# Fitting a helical minibinder to a Limnothrix acetyltransferase

The chemical problem at this site is that greasy and polar groups share one helical surface. Isoleucine, leucine, phenylalanine and tryptophan side chains sit among aspartate, glutamate and asparagine, so a binder has to cover hydrocarbon while leaving the polar groups with water or a suitable partner.

The target is an acetyltransferase from Limnothrix, possibly just one domain of it: MTIDDLAPVFHLGEQLFQNELYPTLYRTWDEWEVTGLYNTDPEYCLIAEVEGEFAGFVLGTVIEKQVTYGYINWLGVDHRFQRRGVADSLVDRFVERTIHQGARSLFIDTDPANEPAVKFFTRKGFDNVRRHVYMSLDLGQHPYFGRLIDYEQDQVERAARKHRRRAKG

The starting design is a 67-residue minibinder: SESRRTRRRKRKLARLFDELVEAAKRKPGFDEEELEEIIEEREEYGERASVFILSNLVERVFRLIIR

The two are predicted to dock like this:
């Protein structure tokens, strides 16, 4: 996956991850998911093509601590290319790359009402099922986010004013 | 002084910003004026740009690409 793949991936995700289909999913697909995952570990962000056409993607990461593990954050296949092994190939390749990095575990999460996804990952060997409440806070809407932007801009402007005053002296 | 982890994050974000700017320029009909404003803002921050600021600049360029 390269820099020129990010926009096609984002637009496909907009089509695939609509909240209306799985109302227990909160708003999780956005620009940050694409740019953040790519920036973290571009080697674990893969695309699939069928006959030269963009057909699907997987976005994930490898967490390297005392124990290394992989995480598949997003998996999407264009409706035009479903049932042609695209998702299967993407996951197999992701598994291979995470094993090469010494990962001992690979995790996913999905909506329990998403029966096709549950069935697919079960077939791929994901069998340690745990239920929990997943919750998020949108920090981009948090008041401190705006204040931090203002503070950082003020620091740059103060430095620029000090520089101009020294130049005049 | 900054940790090694923070310096690495900054370098990766700065590289991503530069790559996205070049990608935005390749998009037909890109908003040249808005892109230049973002570039000027990036330059004004210079080495003082935090991980927070760099991340926001990256997102602003990507938003130009996906319009």
């Amino acid at each position: 996956m390269t820099i020129d793949d990010l926009a096609p991936v984002f637009h496909l995700g907009e089509q695939l991850f609509q909240n209306e289909l799985y109302p227990t999913l909160y708003r999780t697909w956005d620009e940050w998911e694409v740019t953040g995952l790519y920036n973290t570990d571009p080697e674990y962000c893969l695309i699939a093509e069928v006959e030269g056409e963009f057909a699907g993607f997987v976005l994930g990461t490898v967490i390297e601590k005392q124990v290394t593990y992989g995480y598949i954050n997003w998996l999407g296949v264009d409706h035009r290319f479903q049932r042609r092994g695209v998702a299967d190939s993407l996951v197999d390749r992701f598994v291979e790359r995470t094993i090469h990095q010494g990962a001992r575990s690979l995790f996913i999460d999905t909506d329990p009402a998403n029966e096709p996804a549950v069935k697919f990952f079960t077939r791929k060997g994901f069998d340690n099922v745990r239920r929990h409440v997943y919750m998020s806070l949108d920090l981009g809407q948090h008041p401190y986010f705006g204040r931090l932007i203002d503070y950082e801009q003020d620091q740059v402007e103060r430095a620029a004013r000090k520089h101009r005053r020294r130049a005049k002296g | 002084s900054e940790s090694r982890r923070t310096r690495r994050r900054k370098r990766k974000l700065a590289r991503l910003f530069d790559e996205l700017v070049e990608a935005a320029k390749r998009k037909p009909g890109f908003d040249e004026e808005e892109l230049e404003e973002i570039i000027e803002e990036r330059e004004e921050y210079g080495e003082r740009a935090s991980v927070f600021i760099l991340s926001n600049l990256v997102e602003r360029v990507f938003r130009l690409i996906i319009r």

All structures and binding outcomes here are in silico predictions, with nothing measured.

At the start, the binder's first helix meets target Ile3, Asp4, Tyr38 and Asn39. Its third helix lies against target Leu6, Ala7, Phe10 and the stretch from Glu31 to Thr35. The second and third helices also reach a distant part of the target chain, from Phe145 to Val156. Every change is made in the binder, and each candidate is compared with the parent sequence, meaning the best design so far.

## Arginine in place of Leu20

With arginine in place of Leu20, the predicted grip on the target loosens. The parent's leucine, on the first helix, packs against target Ile3, whereas this candidate has no reliable pose. A charged side chain is probably a poor partner for that hydrocarbon.

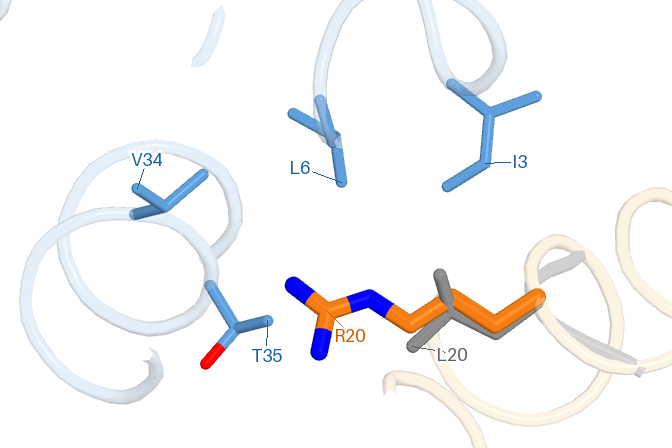
Arginine in place of Leu20, laid onto the parent's pose near target Ile3 and Leu6, with the old side chain gray, the new one orange and target residues blue. Here and below, any dashes link polar atoms that lie close in one sampled model; only those that persist from model to model count as bonds in the text.

## Phenylalanine in place of Leu20

The computed verdict on phenylalanine in place of Leu20 is a badly impaired binder. No trustworthy arrangement emerges, although the side chain remains hydrophobic. Taken with the arginine result, this suggests that shape matters beside target Ile3, where a rigid ring may not fit.

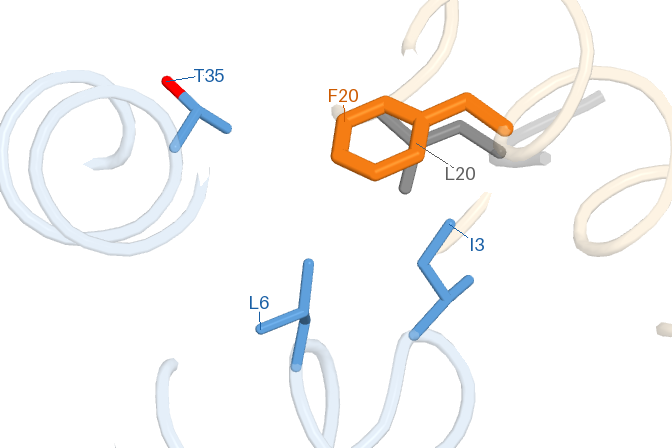
Phenylalanine in place of Leu20, with target Ile3, Leu6 and Thr35.

## Tryptophan in place of Ile66

Tryptophan in place of Ile66 produces much weaker predicted binding. Near the end of the third helix, the isoleucine rests on target Ala7, Phe10 and Glu31, with a backbone hydrogen bond to target His11. The candidate's placement is uncertain, but the indole may simply be too large.

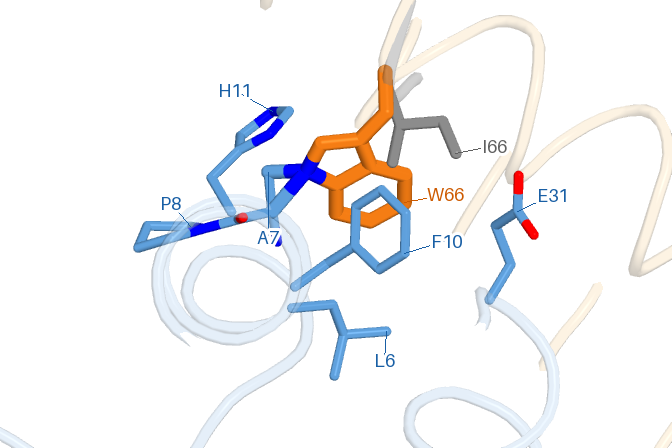
Tryptophan in place of Ile66, near target Ala7, Phe10, His11 and Glu31.

## Glutamate in place of Leu16

The modelled grip loosens sharply with glutamate in place of Leu16. This first-helix leucine lies against target Tyr38 and Asn39, and the candidate finds no convincing pose. Burying a carboxylate there would likely cost it its water without supplying a countercharge.

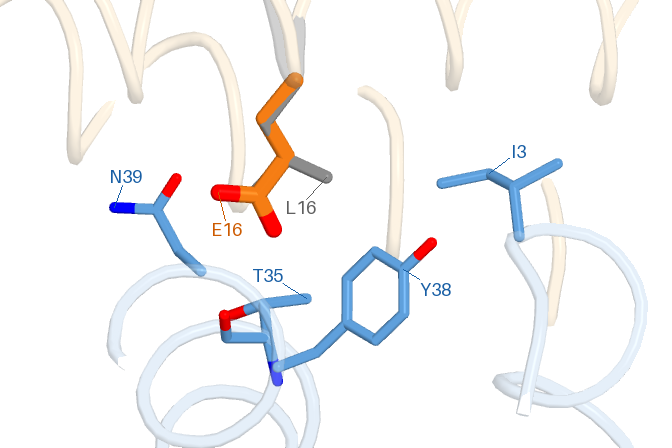
Glutamate in place of Leu16, laid onto the parent's pose beside target Tyr38 and Asn39.

## Threonine in place of Leu16, tyrosine in place of Arg26

For threonine in place of Leu16 with tyrosine in place of Arg26, the predicted verdict is a severely impaired binder, with no dependable pose. Threonine offers less hydrocarbon to target Tyr38, and tyrosine cannot reproduce the arginine's salt bridge to target Asp4. Either could be responsible.

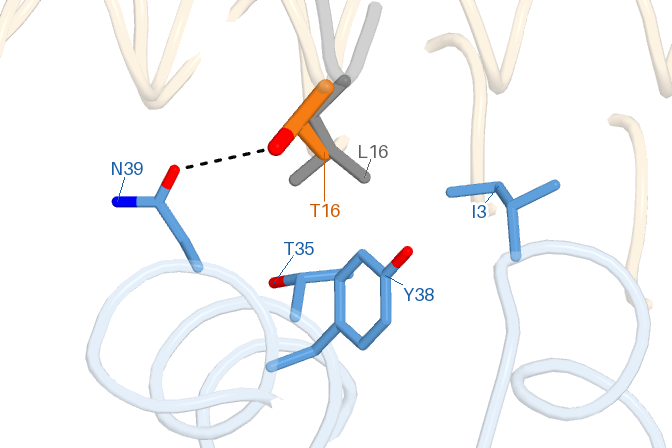
Threonine in place of Leu16, near target Tyr38 and Asn39.

## Leucine in place of Tyr45, glutamate in place of Ile65

Leucine in place of Tyr45 and glutamate in place of Ile65 together give far weaker computed binding and an unresolved pose. The second-helix tyrosine packs against target Glu152, Gln153 and Val156 and hydrogen-bonds to the Gln153 backbone. The third-helix isoleucine only grazes target Ala7, though it might support the binder's own fold. The two effects cannot be separated.

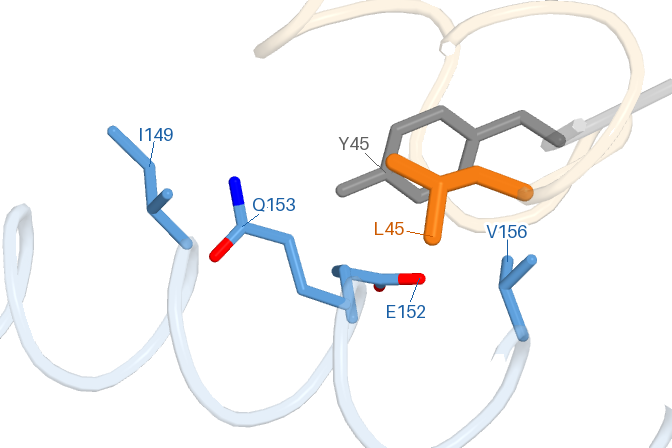
Leucine in place of Tyr45, laid onto the parent's pose near target Glu152, Gln153 and Val156.

## Leucine in place of Glu59

With leucine in place of Glu59, the predicted grip tightens. The third-helix glutamate touches target Trp32 but sits close to the like charge of target Glu31. Leucine packs against both, plausibly removing a repulsion while giving the indole a nonpolar neighbour. Binder Phe62 loses its contact with target Val34, but on balance this candidate wins and becomes the parent sequence.

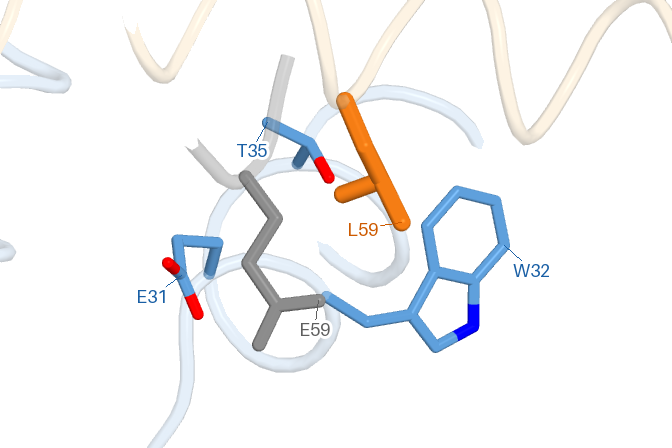
Leucine in place of Glu59, beside target Glu31 and Trp32.

## Tyrosine in place of Leu59

Tyrosine in place of Leu59 earns a computed verdict of impaired binder. It touches target Glu31 and Trp32 just as leucine does, so the contacts do not explain the loss. A compact aliphatic group may fit more comfortably, and leucine stays.

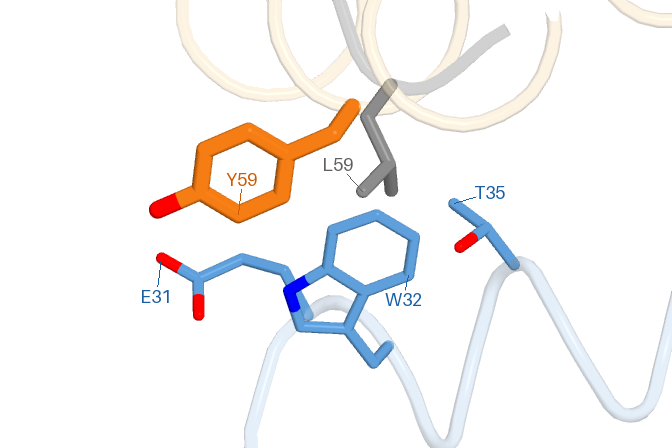
Tyrosine in place of Leu59, beside target Glu31 and Trp32.

## Tyrosine in place of Val58

What tyrosine in place of Val58 produces is much weaker predicted binding. The small third-helix valine sits against target Thr35, while the candidate cannot be placed with confidence. A phenol ring there could wedge the two surfaces apart.

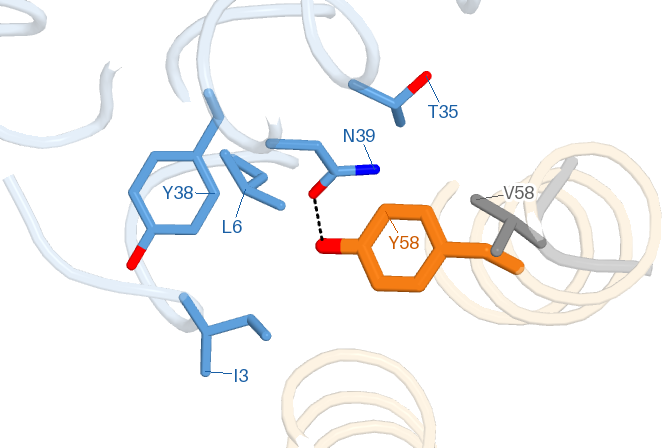
Tyrosine in place of Val58, near target Thr35, Tyr38 and Asn39.

## Isoleucine in place of Lys12

The computed grip slackens with isoleucine in place of Lys12. From the first helix, lysine lies along target Asn39 and hydrogen-bonds to the backbone of Asn39 and Thr40. Isoleucine has no side-chain donor and merely brushes Asn39, and binder Val58 also leaves target Thr35. Losing the polar anchor is the likely cost.

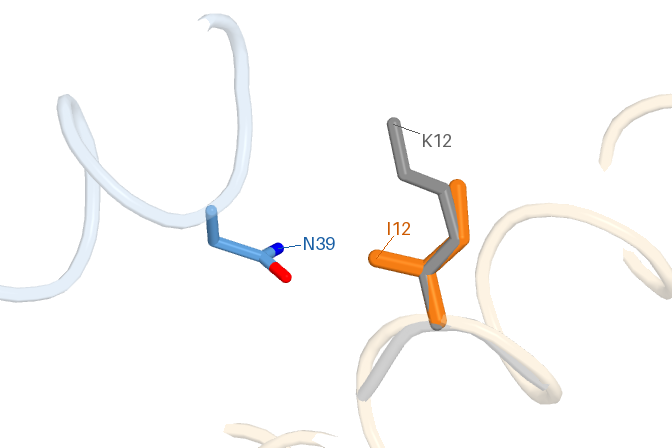
Isoleucine in place of Lys12 beside target Asn39, with the parent laid onto the new pose.

## Valine in place of Glu44

For valine in place of Glu44, the predicted verdict is a roughly equivalent binder. The second-helix glutamate hardly reaches target Ala159, whereas valine packs against target Val156 and Ala159. Binder Phe52 also picks up target Glu152. Extra contact in this region apparently buys little, and the change is not kept.

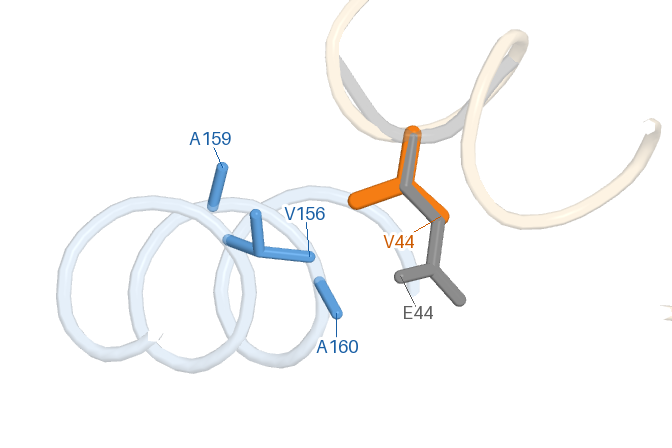
Valine in place of Glu44 near target Val156 and Ala159, with the parent laid onto the new pose.

## Alanine in place of Leu16, phenylalanine in place of Leu59

Alanine in place of Leu16 plus phenylalanine in place of Leu59 produces far weaker modelled binding and no credible pose. Alanine could leave a gap beside target Tyr38, while phenylalanine puts a ring by target Glu31 and Trp32, where tyrosine has already fared poorly. Both may contribute.

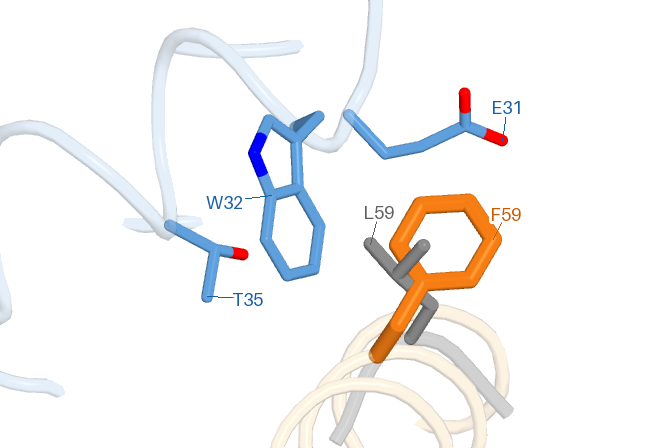
Phenylalanine in place of Leu59, near target Glu31 and Trp32.

## Tyrosine in place of Phe62

With tyrosine in place of Phe62, the expected grip loosens. This third-helix phenylalanine nestles among target Leu6, Ala7, Phe10, Glu31 and Thr35. Tyrosine hydrogen-bonds to the target Leu6 backbone and gains Val34, but gives up Ala7 and Phe10. Elsewhere, binder Tyr45 gains packing against target Gln153. Accommodating the hydroxyl seems to cost more in ring packing than the new bond repays.

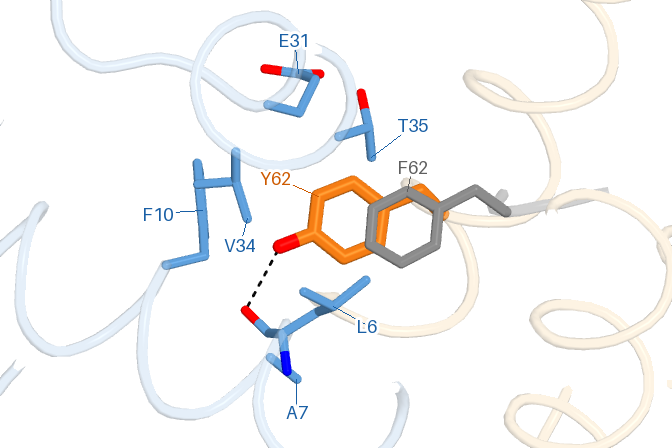
Tyrosine in place of Phe62, among target Leu6, Ala7, Phe10, Glu31, Val34 and Thr35.

## Tyrosine in place of Leu16, valine in place of Arg63

The computed verdict on tyrosine in place of Leu16 with valine in place of Arg63 is a greatly impaired binder, whose pose is unsettled. Tyrosine may crowd target Tyr38 and Asn39. On the third helix, valine cannot supply the arginine's salt bridge to target Glu31. Neither explanation is tested alone.

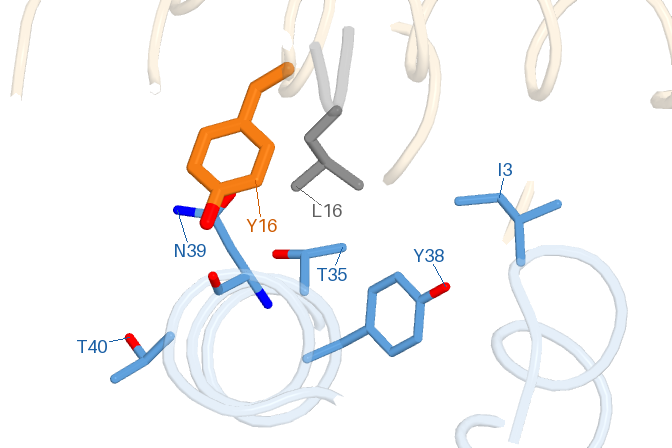
Tyrosine in place of Leu16, laid onto the parent's pose beside target Tyr38 and Asn39.

## Lysine in place of Arg26, tryptophan in place of Phe62

Lysine in place of Arg26 and tryptophan in place of Phe62 yield much weaker predicted binding, with no well-defined complex. Lysine retains the charge that pairs with target Asp4, but has a different reach and hydrogen-bonding geometry. Tryptophan needs more room by target Leu6 and Phe10. The blame cannot be apportioned.

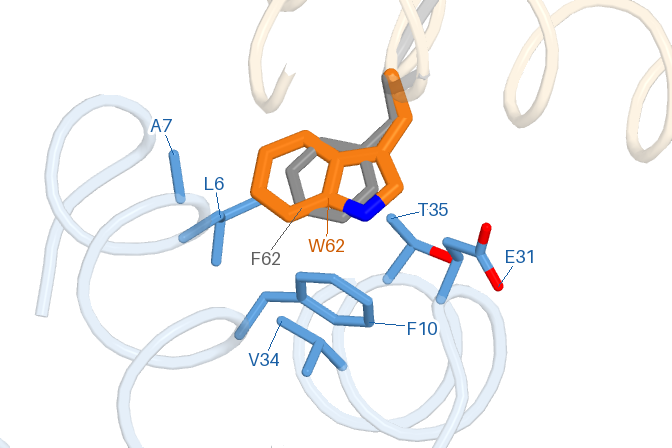
Tryptophan in place of Phe62, laid onto the parent's pose near target Leu6, Phe10 and Glu31.

## Threonine in place of Leu13, tryptophan in place of Phe62

The modelled grip loosens with threonine in place of Leu13 and tryptophan in place of Phe62. On the first helix, threonine turns a glancing contact with target Asn39 into a hydrogen bond. Tryptophan keeps the phenylalanine's partners and adds a hydrogen bond to the target Glu31 backbone.

However, binder Val58 leaves target Thr35, and binder Ile66 loses both target Ala7 and its bond to His11. The larger ring may be displacing its neighbours on the third helix, though the threonine could play a part.

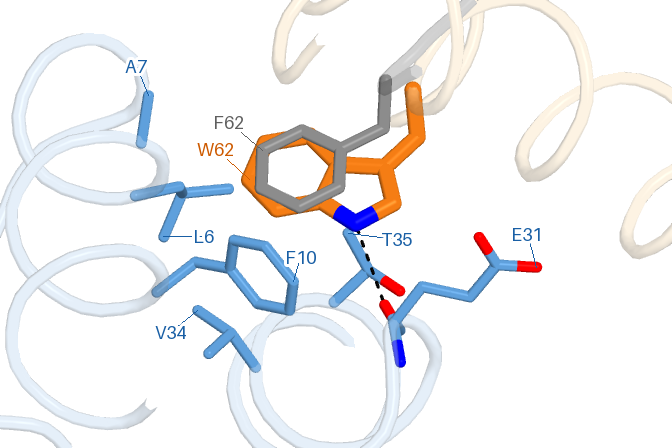
Tryptophan in place of Phe62, among target Leu6, Ala7, Phe10, Glu31 and Thr35.

## Serine in place of Phe52

For serine in place of Phe52, the predicted verdict is an improved binder. The third-helix phenylalanine packs against target Phe145, Leu148 and Ile149, while serine makes no lasting target contact. The contacts do not account for the gain, though the main interface might seat better without having to accommodate this patch. This candidate becomes the parent sequence.

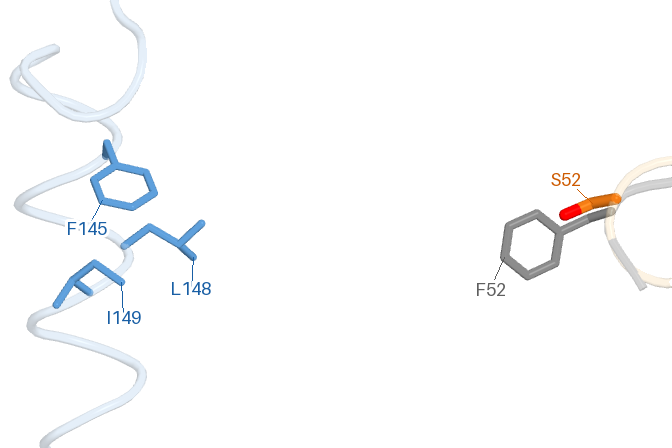
Serine in place of Phe52, with target Phe145, Leu148 and Ile149.

## Glutamate in place of Val51, isoleucine in place of Ser55

Glutamate in place of Val51 and isoleucine in place of Ser55, both on the third helix, produce tighter computed binding. Position 51 has no persistent target contact before or after. Isoleucine meets target Trp32 as serine does, but offers more hydrocarbon. Binder Leu13 now reaches Trp32 too, while binder Val58 leaves target Thr35.

Better coverage of the indole is a reasonable explanation, although neither change is isolated. Both pass into the parent sequence.

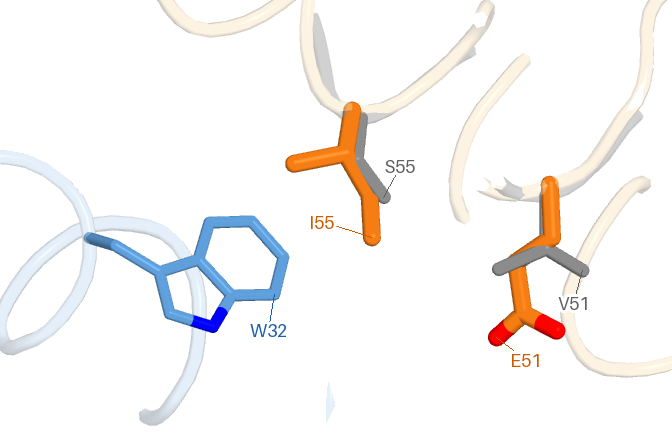
Isoleucine in place of Ser55 and glutamate in place of Val51, with target Trp32.

## Phenylalanine in place of Leu13, glutamate in place of Arg26

With phenylalanine in place of Leu13 and glutamate in place of Arg26, the predicted grip loosens. Phenylalanine keeps target Trp32 and Asn39 and adds a backbone hydrogen bond to Asn39, and binder Val58 regains target Thr35. Glutamate, however, turns the salt bridge with target Asp4 into a meeting of like charges. That repulsion is the more obvious suspect, but the pairing leaves it unproven.

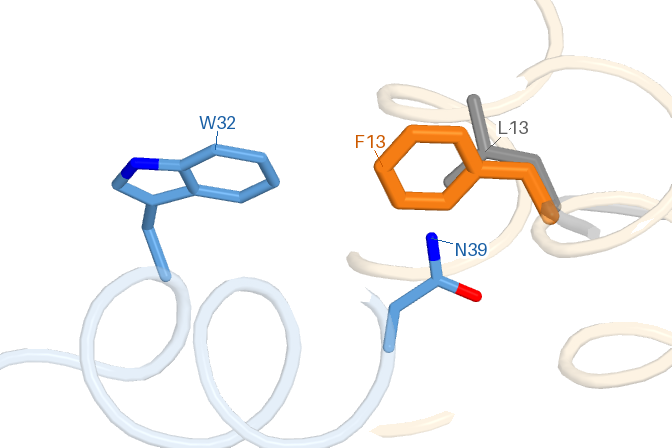
Phenylalanine in place of Leu13, beside target Trp32 and Asn39.

## The resulting design

The best design carries glutamate in place of Val51, serine in place of Phe52, isoleucine in place of Ser55 and leucine in place of Glu59. It is predicted to bind far better than the start, with a confidently modelled interface.

Its sequence is: SESRRTRRRKRKLARLFDELVEAAKRKPGFDEEELEEIIEEREEYGERASESILINLVLRVFRLIIR

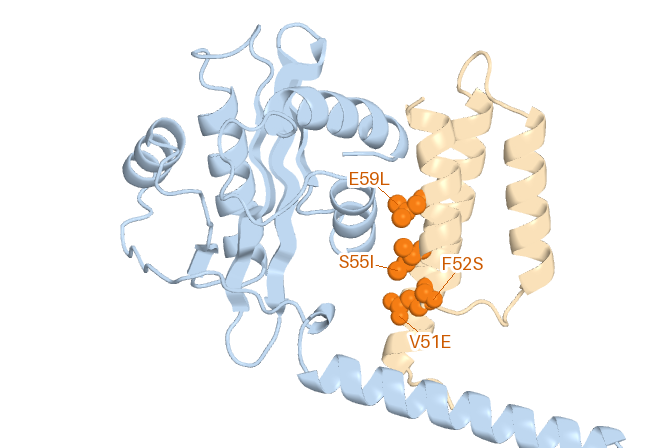
The whole final complex, with the target pale blue, the binder pale orange and side chains that differ from the start as orange spheres.

## What this target wants from a binder

The predictions favor closely fitted hydrophobic side chains from the binder's first and third helices. Leu16 covers target Thr35, Tyr38 and Asn39, while Leu20 joins Glu19 against target Ile3. Phe62 and Ile66 share the surface around target Ala7 and Phe10. Around target Trp32, the preferred set is aliphatic: binder Leu13, Ile55 and Leu59.

They also favor keeping positive side chains at the polar spots. Binder Lys12 bonds to the backbone of target Asn39 and Thr40, Arg26 pairs with target Asp4, and Arg63 pairs with target Glu31. Only the lysine is tested alone, so the case for the arginines is less direct.

The modelled results argue against acids facing target Glu31 or Asp4, charges at binder positions 16 and 20, and larger rings at 20, 58, 59, 62 and 66. A new hydrogen bond appears not to be worth disturbed packing. The best design has no steady contact with the target's Phe145 to Val156 stretch, and the predictions favor a small polar serine at binder position 52 over a ring that reaches for it.